Designing a nanobody against Bifidobacterium CTP synthase

The starting design was a nanobody of 117 residues that could not be placed with confidence anywhere on its target, CTP synthase from Bifidobacterium.

The target sequence was: MVTSYHQARGIIADLYAGHCVTSPEGYENAEHFFVPVDHPPALGFDDDCVRLVDKVTGKIIPVHVFPFDDAGKANIERLRAMDTVYDTTSDTEYLDLLKRYHAKYGEDYFAGNPVYGLKEQQIKADIRQALHEQDQG

The nanobody began as: EVQLVESGGGLVQPGGSLRLSCVGSGRGVIYPSRGWYRQAPGQEPEFLARITRDGDIKYADSVKGRFTISRDLAKSTVYLQMDYLKPEDTAVYYCNAWIKGQRVPAWGQGTQVTVSS

The two are predicted to dock like this:
Amino acid sequence: MVTSYHQARGIIADLYAGHCVTSPEGYENAEHFFVPVDHPPALGFDDDCVRLVDKVTGKIIPVHVFPFDDAGKANIERLRAMDTVYDTTSDTEYLDLLKRYHAKYGEDYFAGNPVYGLKEQQIKADIRQALHEQDQG
Amino acid sequence: EVQLVESGGGLVQPGGSLRLSCVGSGRGVIYPSRGWYRQAPGQEPEFLARITRDGDIKYADSVKGRFTISRDLAKSTVYLQMDYLKPEDTAVYYCNAWIKGQRVPAWGQGTQVTVSS
Repeated sequence: MVTSYHQARGIIADLYAGHCVTSPEGYENAEHFFVPVDHPPALGFDDDCVRLVDKVTGKIIPVHVFPFDDAGKANIERLRAMDTVYDTTSDTEYLDLLKRYHAKYGEDYFAGNPVYGLKEQQIKADIRQALHEQDQG
Repeated sequence: EVQLVESGGGLVQPGGSLRLSCVGSGRGVIYPSRGWYRQAPGQEPEFLARITRDGDIKYADSVKGRFTISRDLAKSTVYLQMDYLKPEDTAVYYCNAWIKGQRVPAWGQGTQVTVSS
């Protein structure tokens, strides 16, 4: 049983043997968590699936996202309908920056920005710059 | 969000060649994994080729030796060179871009390829 987004982040981190950065901002519905993650490209999967964490079993479920068949269309709609969720054990300023980035740009920071190899302080600084909030940190 | 536009489709005779382009635009400094797919009327969609951010390439067995994926990073463009085309290659060809952290890859609108004498 996976009862928190924080636990889901740990499960995804284990998938990459810790060679990744997971986002404190992710997505959920009644059945699953989706954890945005950056990792070396060599550790990526080549199967056209997103990876979800099942809340009941804790298993990682590959979900096919082709828009050209009924199952894929349904998967895409379900994924797009997921609610945002936050790891409340994370630094409060980091969460605020992620929330504000998402509100401004319509997507989570990890979706379009490489973060692997960066420390949290640098990620926060980069988000501040993207929000045009220099010196307010 | 990345936007993708396919082009280069058209009518070609059997044995001919076409080069498809997939131009990416939008916010981000990420070089996503890019792929090509096709769907003929009444058929299941078919994976054709993929090139990862690091340049690793995979082809479906059905097109190995005839199709070649390549890219121009400066133009955010991925190409599919299609040689020795057959009538069974007739389909709408789609590209996608796998952007890390997103729940759904970006997909283009498709470009029609028709192989007919």

All structures and outcomes here were computed, not measured at the bench. Residues are numbered sequentially along each chain, not by an antibody scheme. Each candidate was built on and compared with the best design so far, called the reference.

The first candidate put phenylalanine in place of Arg27, asparagine in place of Asp54 and leucine in place of Trp98, in the binder's CDR1, CDR2 and CDR3 loops respectively. Together the swaps were predicted to destabilize the complex, and they were dropped. Neither design had a dependable pose, so contacts could not explain why.

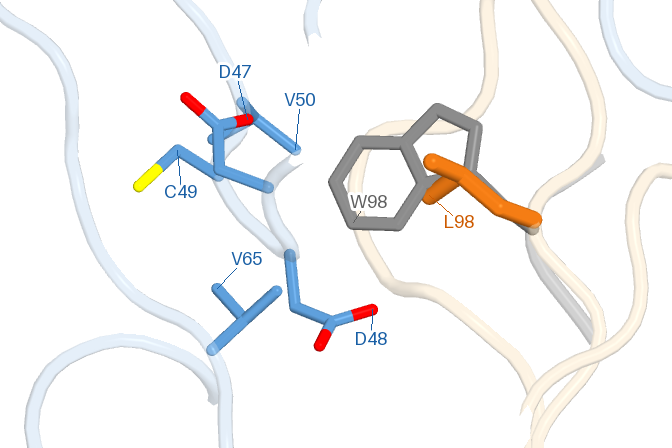
Leucine in place of binder Trp98, with the old side chain gray, the new one orange, and target residues including Asp48, Cys49 and Val65 blue. Only one of the repeated predictions is pictured each time, with dashes for its possible hydrogen bonds; the discussion ignores those that don't recur across predictions.

Next came lysine in place of Asp54 in CDR2 and threonine in place of Arg103 in CDR3. Against the reference, this candidate lost on predicted affinity. It too found no settled position, leaving the cause unknown and the starting design in place.

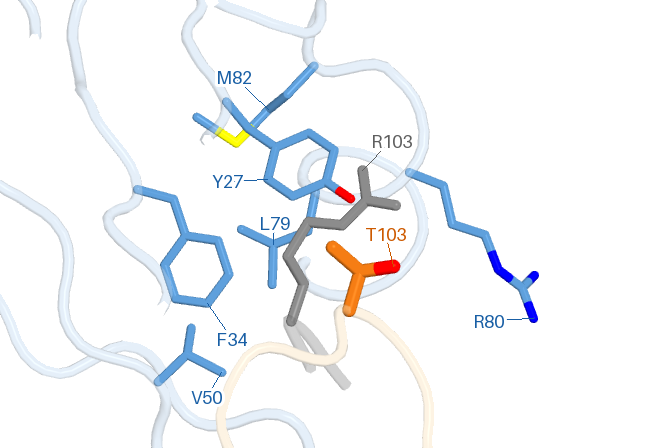
Threonine in place of binder Arg103, with target Tyr27, Phe34, Leu79 and Arg80.

A single swap then put tyrosine in place of Arg53 in CDR2. Affinity was estimated to be higher than that of the reference, and the swap was kept. The binder now had a definite pose, with Tyr53 against target Pro41. Aromatic rings stack well on proline, which probably suited this spot better than a flexible, charged arginine.

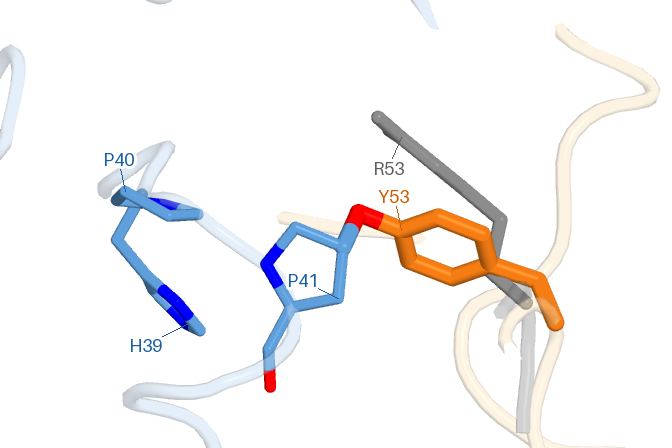
Tyrosine in place of binder Arg53, with target His39, Pro40 and Pro41.

On that background, glutamine went in place of Gly101, a CDR3 residue that grazed target Phe34, Pro36, Val37, Asp108 and Phe110. With this swap, modelled binding was far worse, and glycine stayed. The pose became uncertain, perhaps because a polar amide was hard to accommodate among mostly nonpolar neighbours.

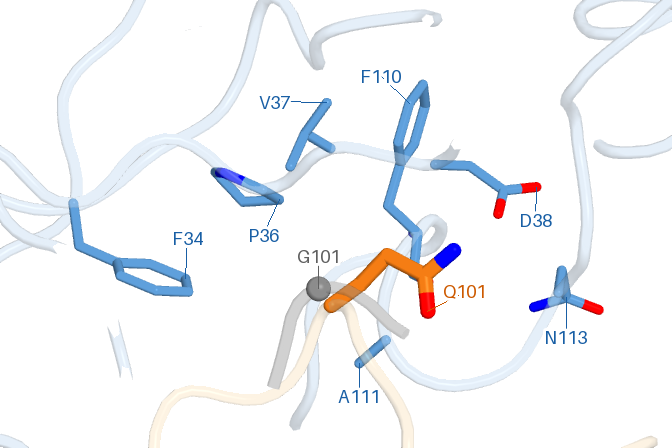
Glutamine in place of binder Gly101, with target Phe34, Pro36, Val37 and Phe110.

Another candidate combined alanine in place of Ser33 in CDR1, valine in place of Lys58 in CDR2 and alanine in place of Arg103 in CDR3. Only the arginine had made steady contacts, lying against target Tyr27, Phe34 and Leu79 and hydrogen bonding to the Leu79 backbone. The prediction classed the set as strongly affinity-reducing, and it was discarded. No reliable pose remained. Losing the arginine's contacts was a plausible cause, though the three effects could not be separated.

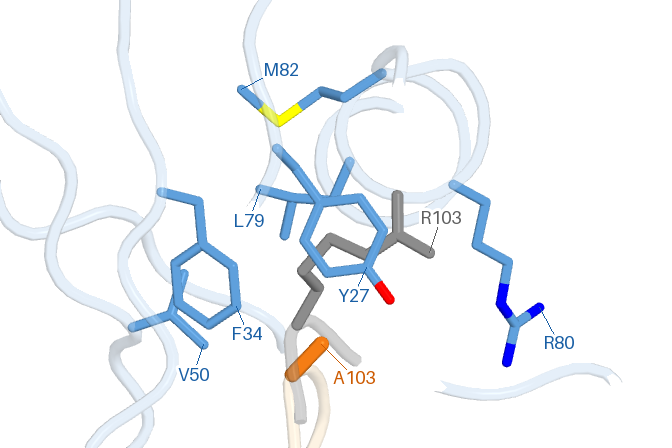
Alanine in place of binder Arg103, with target Tyr27, Phe34 and Leu79.

The following candidate had glutamate in place of Tyr31 and leucine in place of Pro32 in CDR1, plus threonine in place of Ile57 in CDR2. None of the old residues had touched the target consistently. The swaps were predicted to stabilize the complex, and all three joined the reference. Binder Leu32 now met target Pro40 and Leu43, a natural hydrophobic match, while the other two made no lasting contact. Elsewhere, binder Ile30 reached target Pro114, binder Tyr37 met target Asp48, and binder Lys100 hydrogen bonded to the backbone of target Phe110. The gain could not be assigned to any one swap.

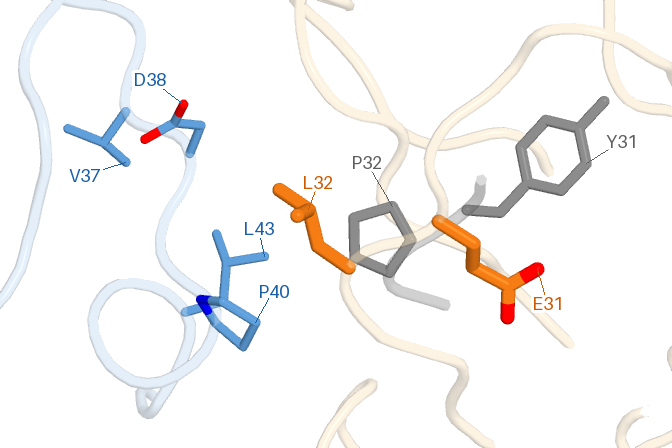
Leucine in place of binder Pro32 and glutamate in place of Tyr31, with target Val37, Asp38, Pro40 and Leu43.

Then came aspartate in place of Tyr53, alanine in place of Lys58 and aspartate in place of Trp98. In CDR2, the tyrosine had rested on target Pro40 and the lysine had formed a salt bridge with target Asp46; in CDR3, the tryptophan had covered target Leu43, Cys49 and Val50. This candidate lost to the reference on computed affinity. The binder shifted, neither aspartate held a contact, and Ala58 only brushed target Asp46. Binder Lys100 also lost its hydrogen bonds to the target backbone at Phe110 and Asn113. Removing two rings while adding negative charge probably suited this partly hydrophobic, partly acidic surface poorly.

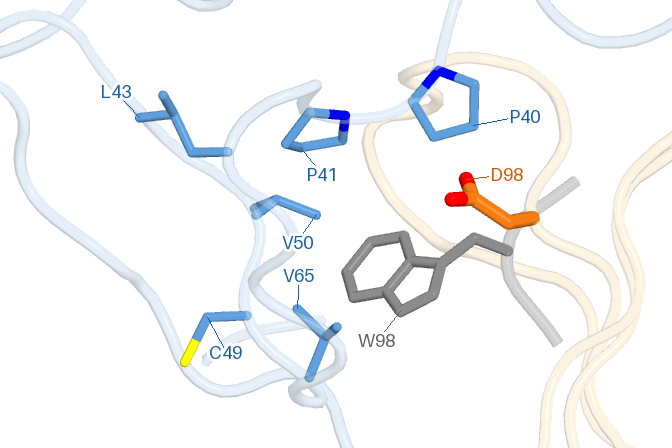
Aspartate in place of binder Trp98, with target Leu43, Cys49 and Val50.

The next set was asparagine in place of Thr52 in CDR2, with serine in place of Gly101 and isoleucine in place of Arg103 in CDR3. The threonine had touched target Pro40, and the glycine had skimmed target Ala111. The arginine had lain along target Tyr27, Phe34 and Arg80, hydrogen bonding to the backbone of Leu79, Arg80 and Met82. Estimated affinity was far lower than that of the reference, which stood. Binder Asn52 met target Pro41, and binder Ser101 met target Ala111. Binder Ile103 touched target Tyr27, Phe34 and Leu79, but its side chain could not replace the hydrogen bonds, which may account for part of the loss.

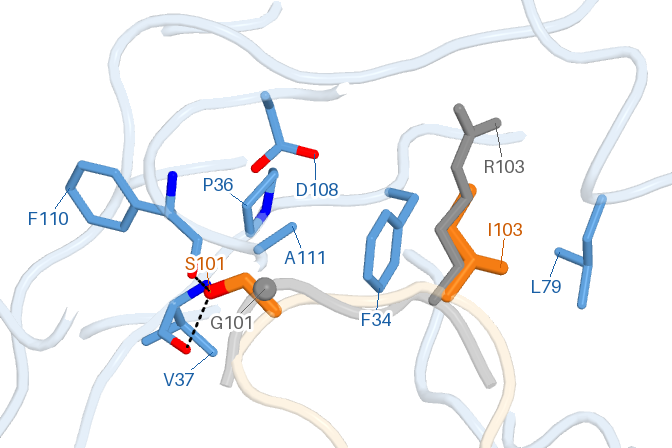
Isoleucine in place of binder Arg103 and serine in place of Gly101, with target Phe34, Leu79 and Ala111.

Glycine in place of Arg103 changed that same CDR3 residue alone. Binding was predicted to be far worse, and the arginine was retained. The binder could no longer be placed reliably, suggesting that this reference depended on the arginine's packing and hydrogen bonds, although glycine may also have loosened the loop.

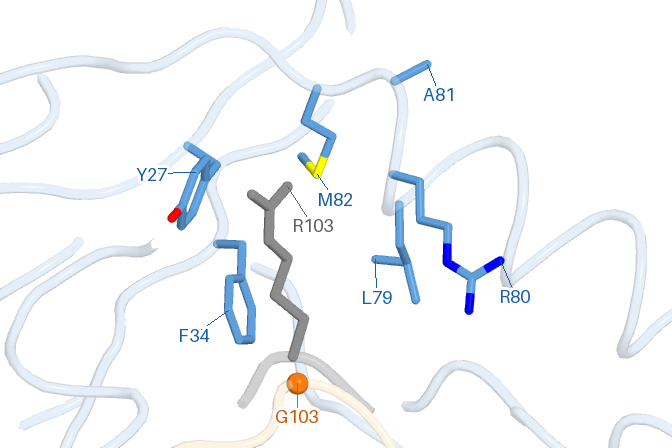
Glycine in place of binder Arg103, with target Tyr27, Phe34, Leu79, Arg80 and Met82.

In CDR1, lysine went in place of Ile30, which had leaned on target Pro114. The swap was computed to be affinity-reducing and was not kept. The lysine found no steady partner. Binder Thr52 and Gln102 gained contacts with target Pro41 and Ala111 respectively, but binder Lys100 lost its bonds to the target backbone, and binder Arg103 its packing against target Arg80. The isoleucine's nonpolar contact had probably helped steady that arrangement.

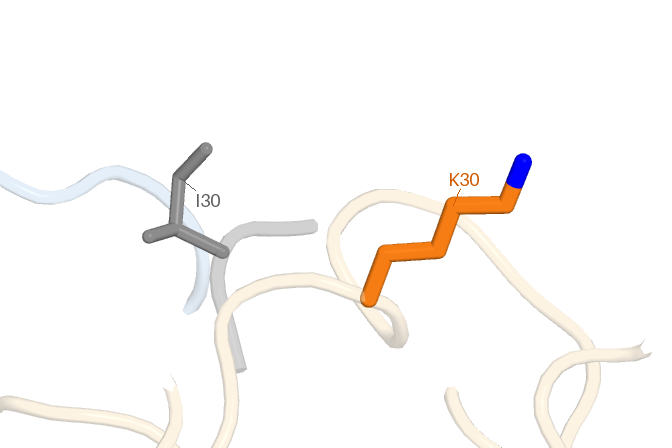
Lysine in place of binder Ile30, with the old binder laid onto the new pose and no target residue close enough to draw.

Phenylalanine in place of Tyr53 removed the hydroxyl from the CDR2 ring that sat on target Pro40. The predicted stability of the complex was about unchanged, and tyrosine stayed. The new ring kept the proline contact, although binder Arg50 lost a salt bridge with target Asp46. The ring, more than its hydroxyl, seemed to be what mattered.

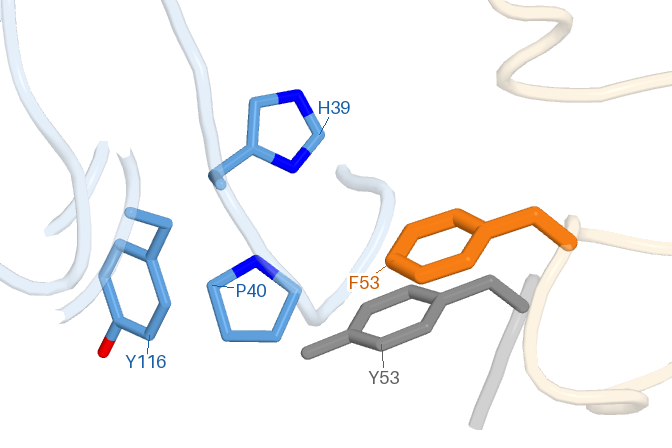
Phenylalanine in place of binder Tyr53, with target His39, Pro40 and Tyr116.

Threonine was then tried in place of Pro105, a CDR3 residue in contact with target Val65. Against the reference, it lost heavily on predicted affinity and was set aside. No clear pose survived. Proline restricts the backbone as well as offering a nonpolar surface, so the swap may have cost both loop shape and packing.

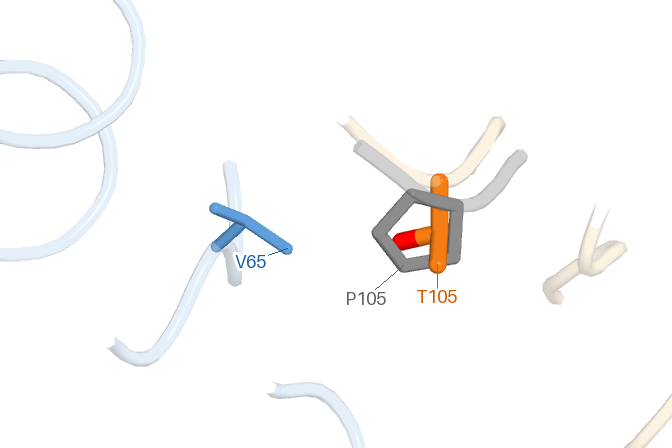
Threonine in place of binder Pro105, with target Val65.

Two CDR3 swaps came together, phenylalanine in place of Gly101 and alanine in place of Arg103. The glycine had scarcely reached target Ala111, whereas the arginine had packed against target Tyr27, Phe34 and Arg80 and bonded to the nearby backbone. Affinity was estimated to be higher, and this candidate became the reference. The binder shifted, settling Phe101 among target Val21, Ser23, Pro36, Val37, Asp38, Phe110, Ala111 and Val115, with a hydrogen bond between its backbone and that of Val37. Binder Ala103 touched target Phe34 and Leu79, and binder Tyr53 met target His39. Binder Ile30 left target Pro114, and binder Lys100 gave up its bonds to the target backbone. Filling a largely hydrophobic pocket plausibly made the arginine dispensable, but neither swap was tested alone.

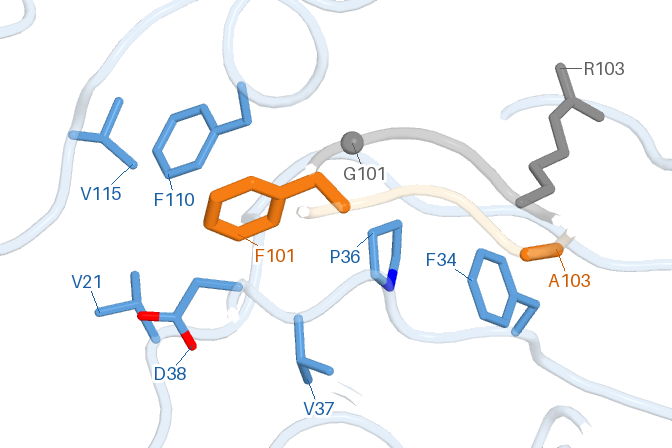
Phenylalanine in place of binder Gly101 and alanine in place of Arg103, with target Val21, Phe34, Pro36, Val37 and Phe110.

Serine was put in place of Trp98, whose CDR3 ring now lay against target Pro41, Asp48, Cys49 and Val65. With this swap, binding was expected to be far worse, so tryptophan remained. The pose was no longer well defined, presumably because a small polar residue could not span the surface the indole had covered.

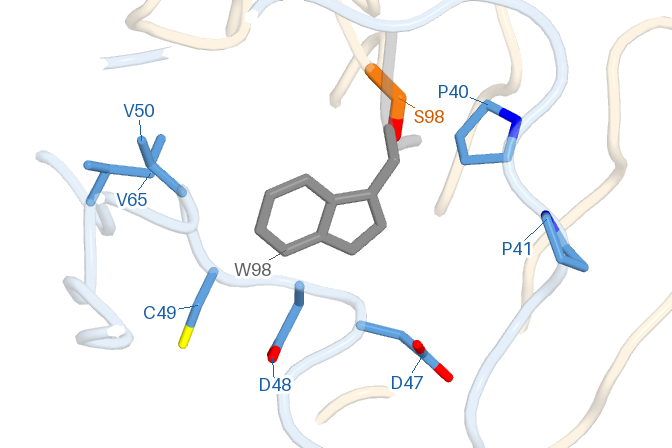
Serine in place of binder Trp98, with target Pro41, Asp48, Cys49 and Val65.

A further candidate paired glutamate in place of Ser33 in CDR1 with isoleucine in place of Lys100 in CDR3. The serine had grazed target Pro41, and the lysine had lain against target Asp38 and His39. The pair was predicted to be roughly affinity-neutral and was not adopted. Binder Glu33 met target Pro40, and Ile100 kept the lysine's partners, suggesting that this contact needed no positive charge. Binder Arg27 gained a hydrogen bond to the backbone of target Gly112, binder Gln39 gained one to target Asp69, and binder Gln102 touched target Ala111, while binder Tyr53 left target His39. The added contacts brought no clear predicted benefit.

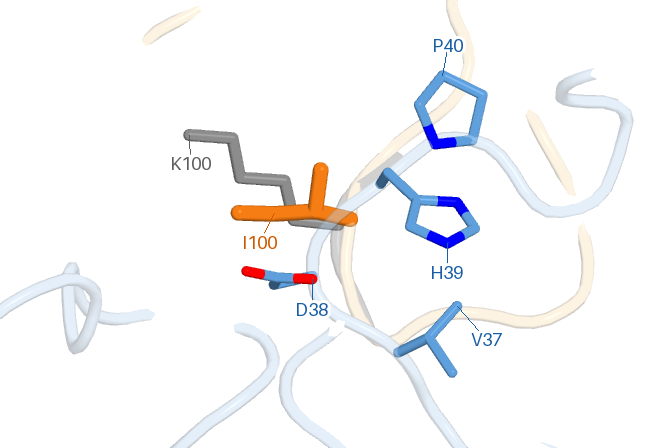
Isoleucine in place of binder Lys100, with target Val37, Asp38, His39 and Pro40.

The best design overall therefore carried Glu31, Leu32, Tyr53, Thr57, Phe101 and Ala103. It had a confidently modelled interface and was predicted to bind far better than the start.

Its sequence was: EVQLVESGGGLVQPGGSLRLSCVGSGRGVIELSRGWYRQAPGQEPEFLARITYDGDTKYADSVKGRFTISRDLAKSTVYLQMDYLKPEDTAVYYCNAWIKFQAVPAWGQGTQVTVSS

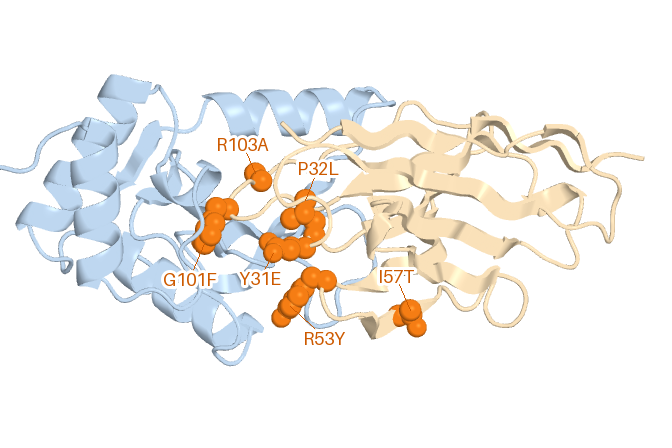
The whole final complex, with the target pale blue, the binder pale orange and side chains that differ from the start as orange spheres.

Against this target, the predictions favored a hydrophobic CDR3: Phe101 in the pocket around target Val37 and Phe110, a broad Trp98 over target Cys49 and Val65, and a rigid Pro105 on that same valine. Small nonpolar residues completed it, Ala103 against target Phe34 and Leu79 and Val104 against target Ile76. In CDR2, they favored an aromatic ring at position 53, beside the target's His39 to Pro41 loop, and retained Lys58 paired with target Asp46. The framework contributed too, though it was never varied: binder Tyr37 and Phe47 met the target's acidic stretch from Asp46 to Asp48, while binder Gln39, Pro45, Tyr94 and Trp107 gathered around target Phe66.

The predictions argued against polar replacements at binder positions 98, 101 and 105, and against charge at 53. They also disfavored removing binder Arg103, except when alanine there came together with phenylalanine at 101.